Student: The target is RsmD, a 16S rRNA (guanine(966)-N(2))-methyltransferase from Clostridia.

Target sequence: MMRIITGTAKGKRLATLEGEATRPTSERIKGAIFSSIQFELDSRVVLDLFAGSGQMGLEALSRGAERATFIDASREAMEIVKKNSRDTGFFERSHFLVADYRNYIRKASGREKFDLVFIDPPYSMERCAECARLLVKSELIIPGALVVLECGTEIIDTDMLTSLGYEIIKDEHYGKKTSVCILLYRPE

Starting minibinder: SVFDLMWQIQQLDPDAMFQFAGENGNIVRVYVKGKEYKYVFDDSLTEDEMDAELAEILERHLAALRQ

Predicted complex (target, then binder):
């Protein structure tokens, strides 16, 4: 059962997409991610770039983030995000847009700034490193931003990421299906 | 910004939805008051020009909702 783990909406149930139903490791991985950043959430401006049900952005809001932008290419997913945002009480702190991530990033370039970004693409997409690079190139993040990559089998080019100004805070693997990489943006 | 206008429209019409489509994001769908409006932008426009045109469109939708 997908739920908000802690914060002002703790315990609220979230509606899910077909195939997004609670996996044995899903809530464990979310718990591990938020434990790693738990002292960094207050007042952050969040981008949930592959929103799905919105669980990552909504958790951040529950833990004190100021607002969240939810992006997903699926209108069906976005309707679920909107429902969950209402059920958790965060609708008015939320922005919703149906878009492919590349179209969103192009349009948002120079117009939007974030300091907490969740990148959790469908595992078959293998786009985590590309998204992290685009955040820098399109000026969507500010110094001190945290970028959370949840990836399947993609091998992350850490040399490229550090050359862009990222510091790798965490790089953990959960079996052979999921890895989590947390980046801190510290450009020179 | 167009994103702030989208948010303002959403506050007045919670069922509103916005979609960027097309290879360059040159198709914008606006769902407001139960109707879909499709705007196709000329691919010769710069991103700044397209942003300005979209902002005008969203301002008109926002004004209509406030009446």
């Amino acid at each position: 059962m997908m739920r908000i783990i802690t914060g002002t909406a703790k315990g609220k149930r979230l509606a899910t997409l077909e195939g997004e139903a609670t996996r044995p490791t899903s809530e464990r991985i979310k718990g591990a991610i938020f434990s790693s950043i738990q002292f960094e959430l207050d007042s952050r401006v969040v981008l949930d770039l592959f929103a799905g049900s919105g669980q990552m952005g909504l958790e951040a809001l529950s833990r004190g983030a100021e607002r969240a932008t939810f992006i997903d290419a699926s209108r069906e997913a976005m309707e679920i995000v909107k429902k969950n945002s209402r059920d958790t009480g965060f609708f008015e702190r939320s922005h919703f847009l149906v878009a492919d991530y590349r179209n969103y990033i192009r349009k948002a370039s120079g117009r939007e700034k974030f300091d907490l970004v969740f990148i959790d693409p469908p595992y078959s997409m293998e786009r985590c490193a590309e998204c992290a690079r685009l955040l820098v190139k399109s000026e969507l993040i500010i110094p001190g931003a945290l970028v959370v990559l949840e990836c399947g089998t993609e091998i992350i080019d850490t040399d490229m990421l550090t050359s862009l100004g990222y510091e790798i805070i965490k790089d953990e693997h959960y079996g052979k299906k999921t890895s989590v990489c947390i980046l801190l943006y510290r450009p020179e | 910004s167009v994103f702030d206008l989208m948010w303002q429209i959403q506050q007045l019409d919670p069922d509103a939805m916005f979609q960027f489509a097309g290879e360059n994001g040159n198709i914008v769908r606006v769902y407001v008051k139960g109707k879909e409006y499709k705007y196709v932008f000329d691919d010769s426009l710069t991103e700044d020009e397209m942003d300005a045109e979209l902002a005008e469109i969203l301002e008109r939708h926002l004004a209509a909702l406030r009446q």

How does this design sit on the target?

Tutor: Every structure and outcome here is computed, not measured. The binder has 67 residues, and all higher residue numbers belong to the target.

The binder's first strand pairs with the target's sheet through backbone hydrogen bonds from Phe18 and Phe20 to Val98. Its first helix sets Phe3 among Tyr104, Lys107, Ala108, Arg111 and Glu112, Trp7 against His95, and Gln10 against Phe91 and Phe96. The intervening loop meets Lys82 and Arg86. From the second helix, Glu47, Asp48 and Asp51 face a basic patch around Lys107 and Arg111.

Student: What does M6S do? Met6, in the first helix, only grazes the target's Leu97.

Tutor: It ranks about level with the start, which remains the working design. Ser6 hydrogen-bonds to His95, Phe3 reaches His95 and Leu97, and Trp7 bonds to the Ser94 backbone. These added contacts bring no evident advantage.

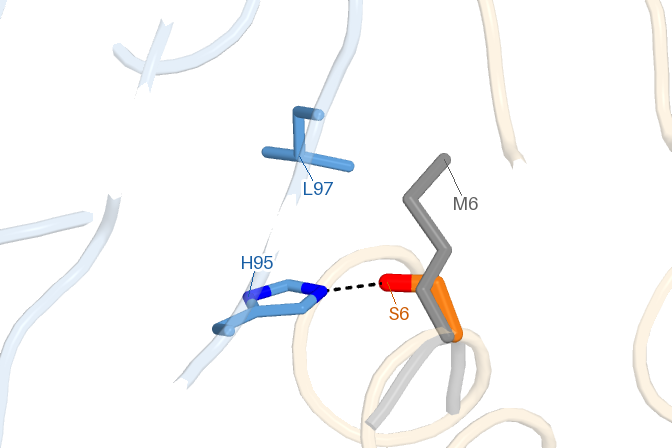
M6S near His95 and Leu97, with the old side chain gray, the new one orange and target residues blue. These views use one predicted model apiece and draw its polar contacts as dashes; some don't hold up in repeat predictions, and the text doesn't count them.

Student: And A16T/A21V? Ala16, in the loop, bonds to Lys82 through its backbone, while Ala21 in the first strand brushes Asn103.

Tutor: Predicted binding is essentially unchanged, so neither is kept. Thr16 makes the same backbone bond, which needs no particular side chain, and Val21 finds no lasting partner.

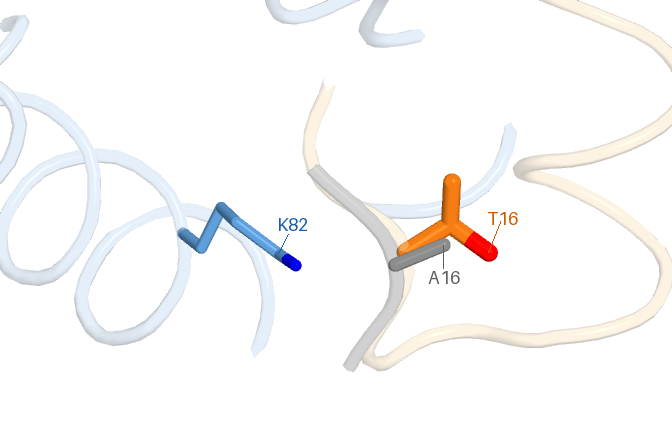
A16T beside the target's Lys82.

Student: What about S1E/M17F? Ser1 hardly meets Glu112, and Met17, in the first strand, lies among Met78, Glu79, Lys82 and Val98.

Tutor: This variant is predicted to bind more weakly and is dropped. Glu1 makes no stable contact. Phe17 leaves methionine's partners for Arg75, which the binder's Tyr31 loses. A rigid ring may fit poorly where a flexible chain nestles, though the edits are not separated.

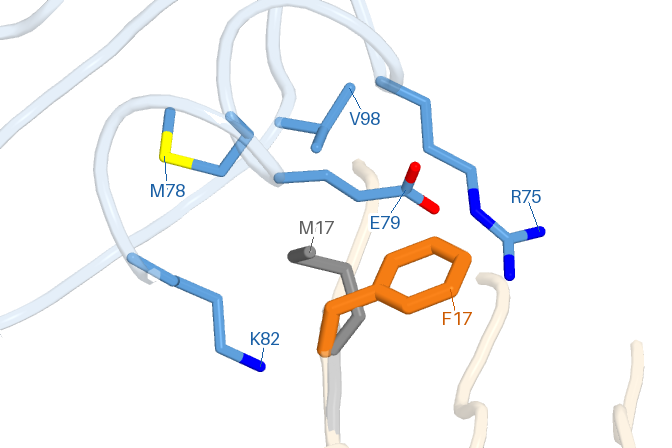
M17F with the target's Arg75, Met78, Glu79, Lys82 and Val98.

Student: How does F3Y/D51Y fare? Phe3 rests along the stretch from Tyr104 to Glu112, and Asp51 forms a salt bridge with Arg111.

Tutor: It ranks about the same, and the start stays. Tyr3 gives up Lys107 and Arg111, while Tyr51 leans on both and bonds to the Lys107 backbone. The gains may offset the losses, including the salt bridge.

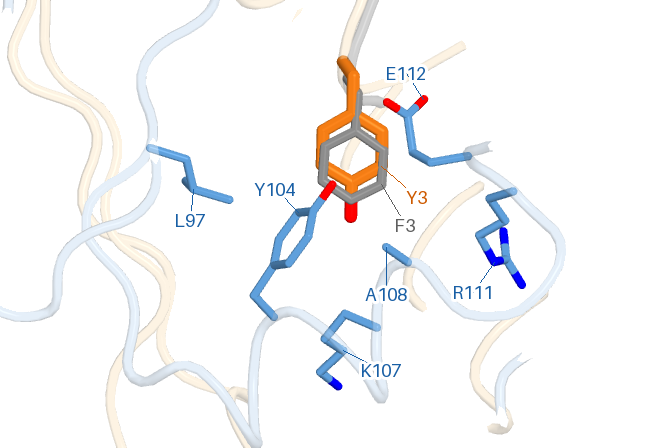
F3Y among the target's Leu97, Tyr104, Lys107, Ala108, Arg111 and Glu112.

Student: Take Q19Y/N24D. Gln19, in the first strand, touches Val98, and loop residue Asn24 skims Asn103 and Arg106.

Tutor: The pair ranks lower and is set aside. Asp24 bonds to Arg106 through its backbone. Tyr19 keeps Val98 and hydrogen-bonds to Arg75, which again parts from Tyr31. Competition for that arginine is one possible cost, but either edit could be responsible.

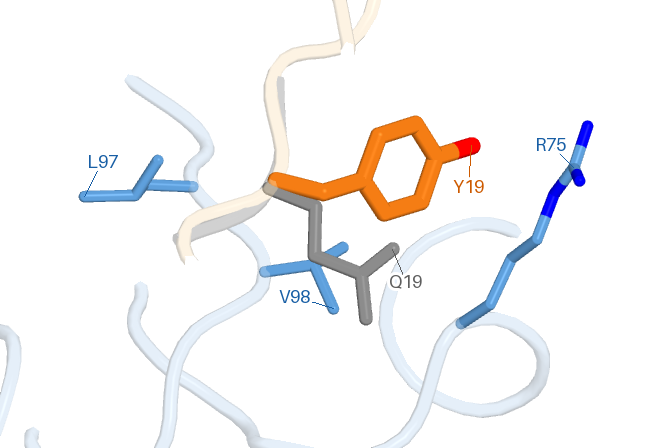
Q19Y near the target's Arg75, Leu97 and Val98.

Student: What happens with P14E? Pro14, in the loop after the first helix, lies against Phe91, with backbone bonds to Lys82 and Arg86.

Tutor: It is predicted to bind more tightly and becomes the working design. Glu14 retains Phe91 and Lys82, but the Arg86 bond disappears, as does the salt bridge from the binder's Asp15 to Arg86. The contacts do not explain the gain. A freer loop, or negative charge near basic residues, might contribute.

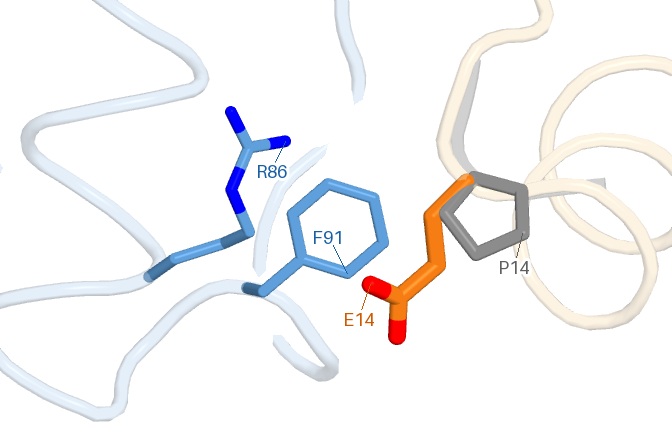
P14E beside the target's Arg86 and Phe91.

Student: And Q10L/E14P? Gln10 touches Phe91 and Phe96 and bonds to the Ser94 backbone, while Glu14 meets Lys82 and Phe91.

Tutor: Predicted binding weakens, so Gln10 and Glu14 stay. Leu10 keeps the aromatic neighbours, but its side chain cannot hydrogen-bond. The loop regains Arg86, and Trp7 trades the Glu92 backbone for a bond to His95. Since this variant also reverses a favorable edit, leucine's share is unclear.

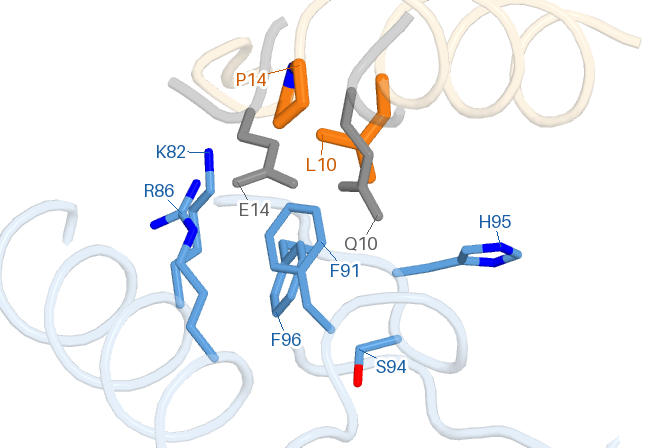
Q10L/E14P with the target's Lys82, Arg86, Phe91, Ser94, His95 and Phe96.

Student: What of M6S/F18I? Met6 now rests on Leu97, and Phe18 pairs its backbone with Val98.

Tutor: This ranks higher, and both edits join the working design. Ile18 preserves the pairing and adds contact with Leu97. Ser6 bonds to His95, and Phe3 and Trp7 extend their contacts as with M6S before. Isoleucine's branched side chain suits strands, and serine may let the helix settle closer. M6S alone makes little difference to the start, which suggests Ile18 or the combination matters.

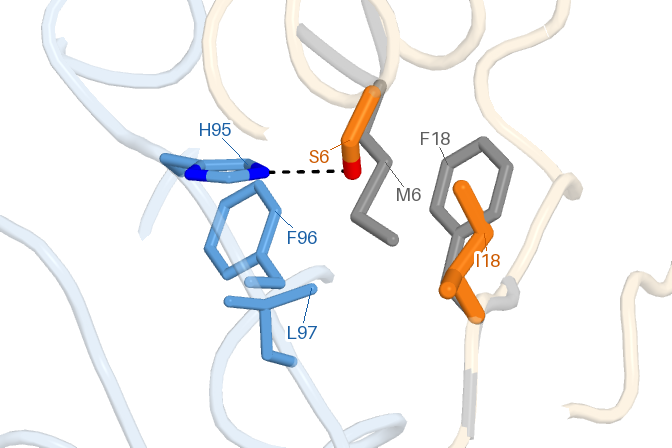
M6S/F18I near the target's His95, Phe96 and Leu97.

Student: How about F20I/N24Q? Phe20 contacts Leu97, Ala99 and Lys107, and Asn24 now has a backbone bond to Arg106.

Tutor: The ranking hardly moves, and neither is adopted. Ile20 loses Ala99 but keeps Leu97, Lys107 and the Val98 pairing, while Gln24 retains the backbone bond. Although Phe3 also sheds some contacts, a smaller hydrophobic residue seems tolerable at position 20.

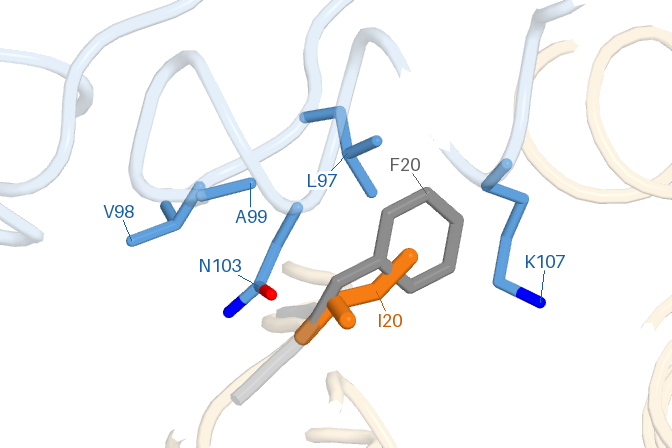
F20I among the target's Leu97, Val98, Ala99, Asn103 and Lys107.

Student: Met50, in the second helix, just brushes Lys107. What does M50Q do?

Tutor: Predicted binding stays about level, so Met50 remains. Gln50 hydrogen-bonds to Lys107, but such a bond may do little more than replace bonds to water.

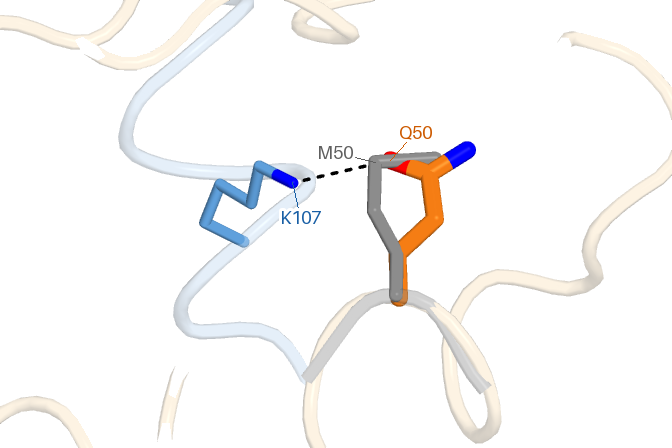
M50Q beside the target's Lys107.

Student: And E23T? Glu23 sits in a loop at the fringe of Asn103 and Arg106.

Tutor: It ties, roughly, with the working design and is not kept. Thr23 is just as peripheral, which probably explains why removing the charge matters little.

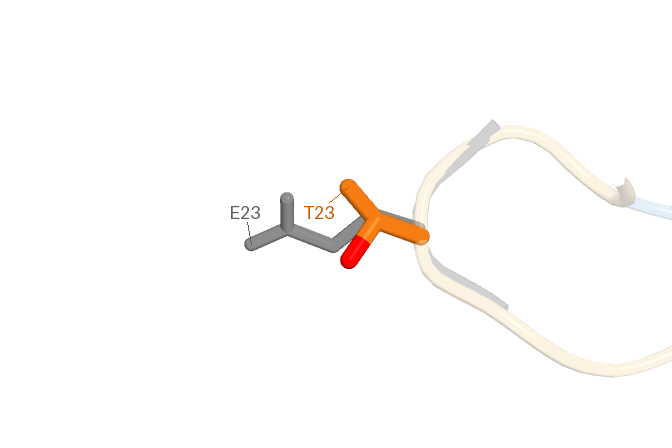
E23T, with no target residue close enough to be drawn.

Student: Consider I18M/E47N. Ile18 contacts Leu97 and pairs with Val98, while Glu47 now forms a salt bridge with Arg106.

Tutor: There is no clear change in rank, and the working design stands. Met18 fills both of isoleucine's roles. Asn47 swaps the salt bridge for hydrogen bonds to Lys107 and the Arg106 backbone. Elsewhere, Glu14 and Asp15 pair with Arg86 as the first helix loses contacts, so the changes may balance.

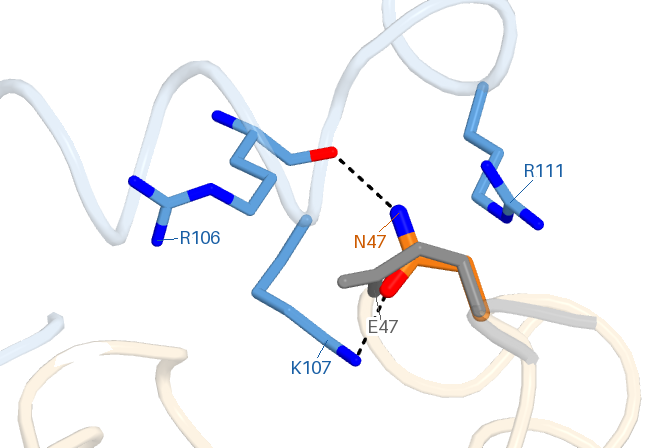
E47N near the target's Arg106, Lys107 and Arg111.

Student: What about S6I/E14P? Ser6 bonds to His95, and Glu14 meets Lys82 and Phe91.

Tutor: This variant is predicted to bind far more weakly and is discarded. Ile6 has no settled contact, Phe3 loses His95 and Leu97, and Trp7 loses the Glu92 backbone. The loop recovers Arg86. A bulky, branched residue may disturb the helix's seating, though the returning proline could share the blame.

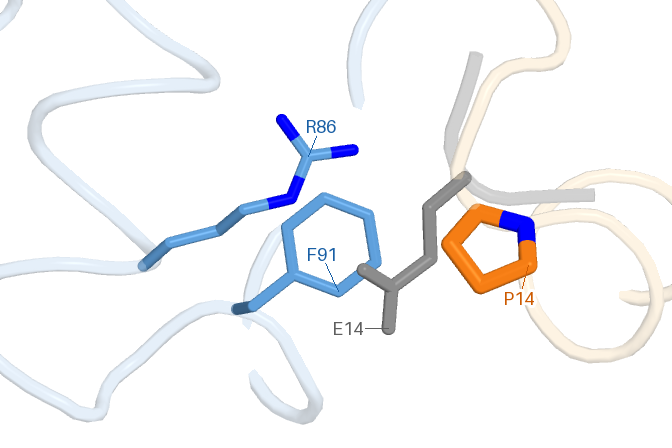
E14P with the target's Arg86 and Phe91.

Student: How does Y31K/D43E do? Tyr31, in the second strand, leans on Arg75, and loop residue Asp43 has no regular target partner.

Tutor: It ranks higher and becomes the working design. Neither new residue holds a target contact, but Glu36, in the binder's third strand, gains a salt bridge with Arg75, while Met17 loses Lys82. Removing the ring may free the arginine for an acidic partner, although neither edit is assessed alone.

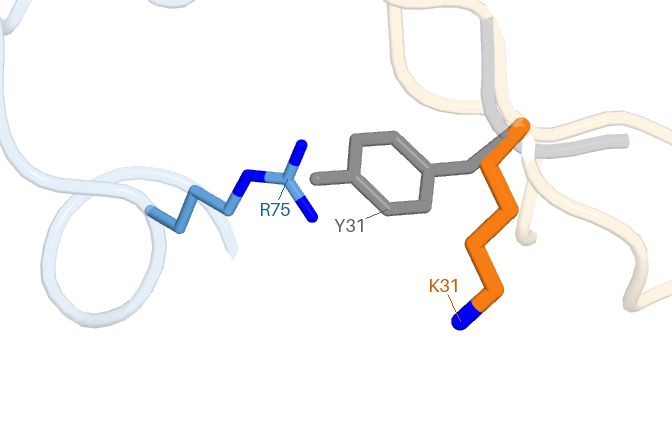
Y31K near the target's Arg75.

Student: And E14P/R29Y? Glu14 still meets Lys82 and Phe91, while Arg29, in the second strand, puts its positive charge near Arg75.

Tutor: Predicted binding is much the same, so neither is carried forward. Pro14 keeps those contacts, this time without engaging Arg86, and Tyr29 only grazes Arg75. Relief of repulsion might offset a cost from proline, or proline may be harmless in this setting.

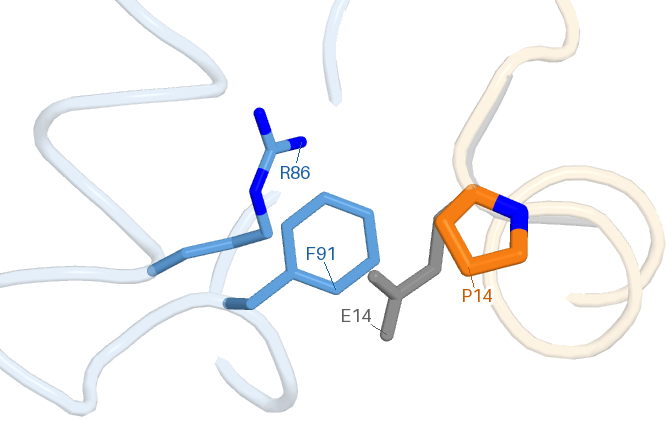
E14P alongside the target's Arg86 and Phe91.

Student: What does W7E/D51Q do? Trp7 lies against His95 and bonds to the backbones of Glu92 and Ser94, and Asp51 pairs with Arg111.

Tutor: It ranks far lower and is dropped. Glu7 still touches His95 but lacks the indole hydrogen-bond donor, and those backbone bonds vanish. The binder's Gln11 also loses Phe91. Gln51 bonds to Arg111 and the Lys107 backbone, without the charge pairing. Asp51 is replaced at no net cost in F3Y/D51Y, so losing tryptophan is the likelier cause, though unproven.

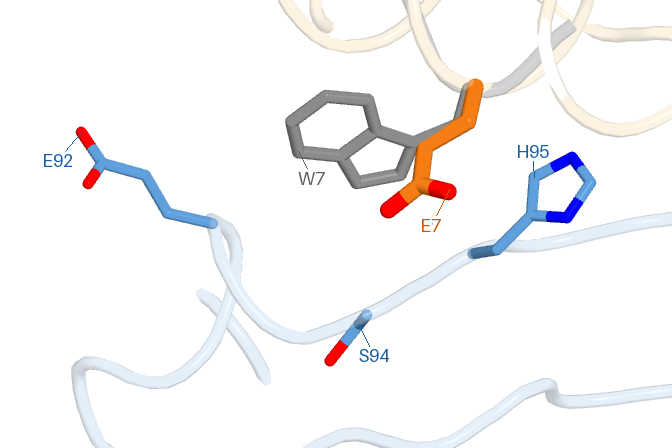
W7E near the target's Glu92, Ser94 and His95.

Student: Which design ranks highest overall?

Tutor: The one carrying M6S/P14E/F18I/Y31K/D43E. It is predicted to bind far more tightly than the start, with a confidently modelled interface.

Its sequence: SVFDLSWQIQQLDEDAMIQFAGENGNIVRVKVKGKEYKYVFDESLTEDEMDAELAEILERHLAALRQ

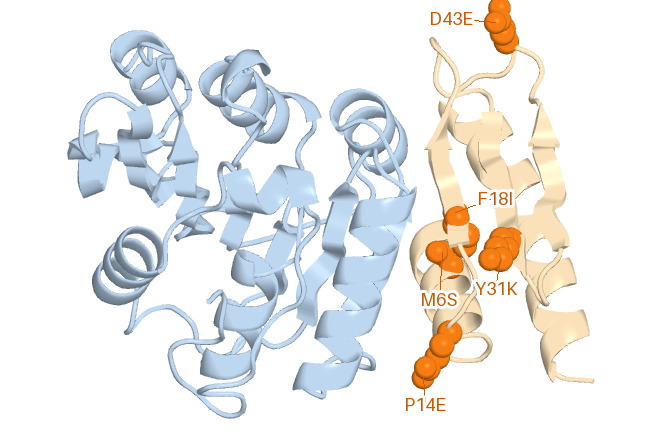
The final complex, with the target pale blue, the binder pale orange and side chains that differ from the start as orange spheres.

Student: So what does this target want from a binder?

Tutor: The predictions favor a strand paired with the target's Val98 through binder positions 18 and 20, with hydrophobic side chains covering Leu97: isoleucine or methionine at 18, phenylalanine or isoleucine at 20. Flexible Met17 suits the surface by Met78 and Glu79.

In the first helix, they favor an aromatic residue at 3, small polar Ser6 beside His95, and Trp7, Gln10 and Gln11 bonding to the target's backbone. Glutamate is preferred at 14, though proline's disadvantage is not evident in every variant. Acidic residues meet the basic edges, with Asp48 and Asp51 at Arg111, and Glu36 at Arg75 in the design bearing Lys31 and Glu43.

The predictions caution against aromatic rings at 17 and 19, isoleucine at 6, glutamate at 7 and leucine at 10, although each appears only alongside another edit. Peripheral edits at 21, 23 and 50 offer little, and an extra hydrogen bond does not by itself mean tighter predicted binding.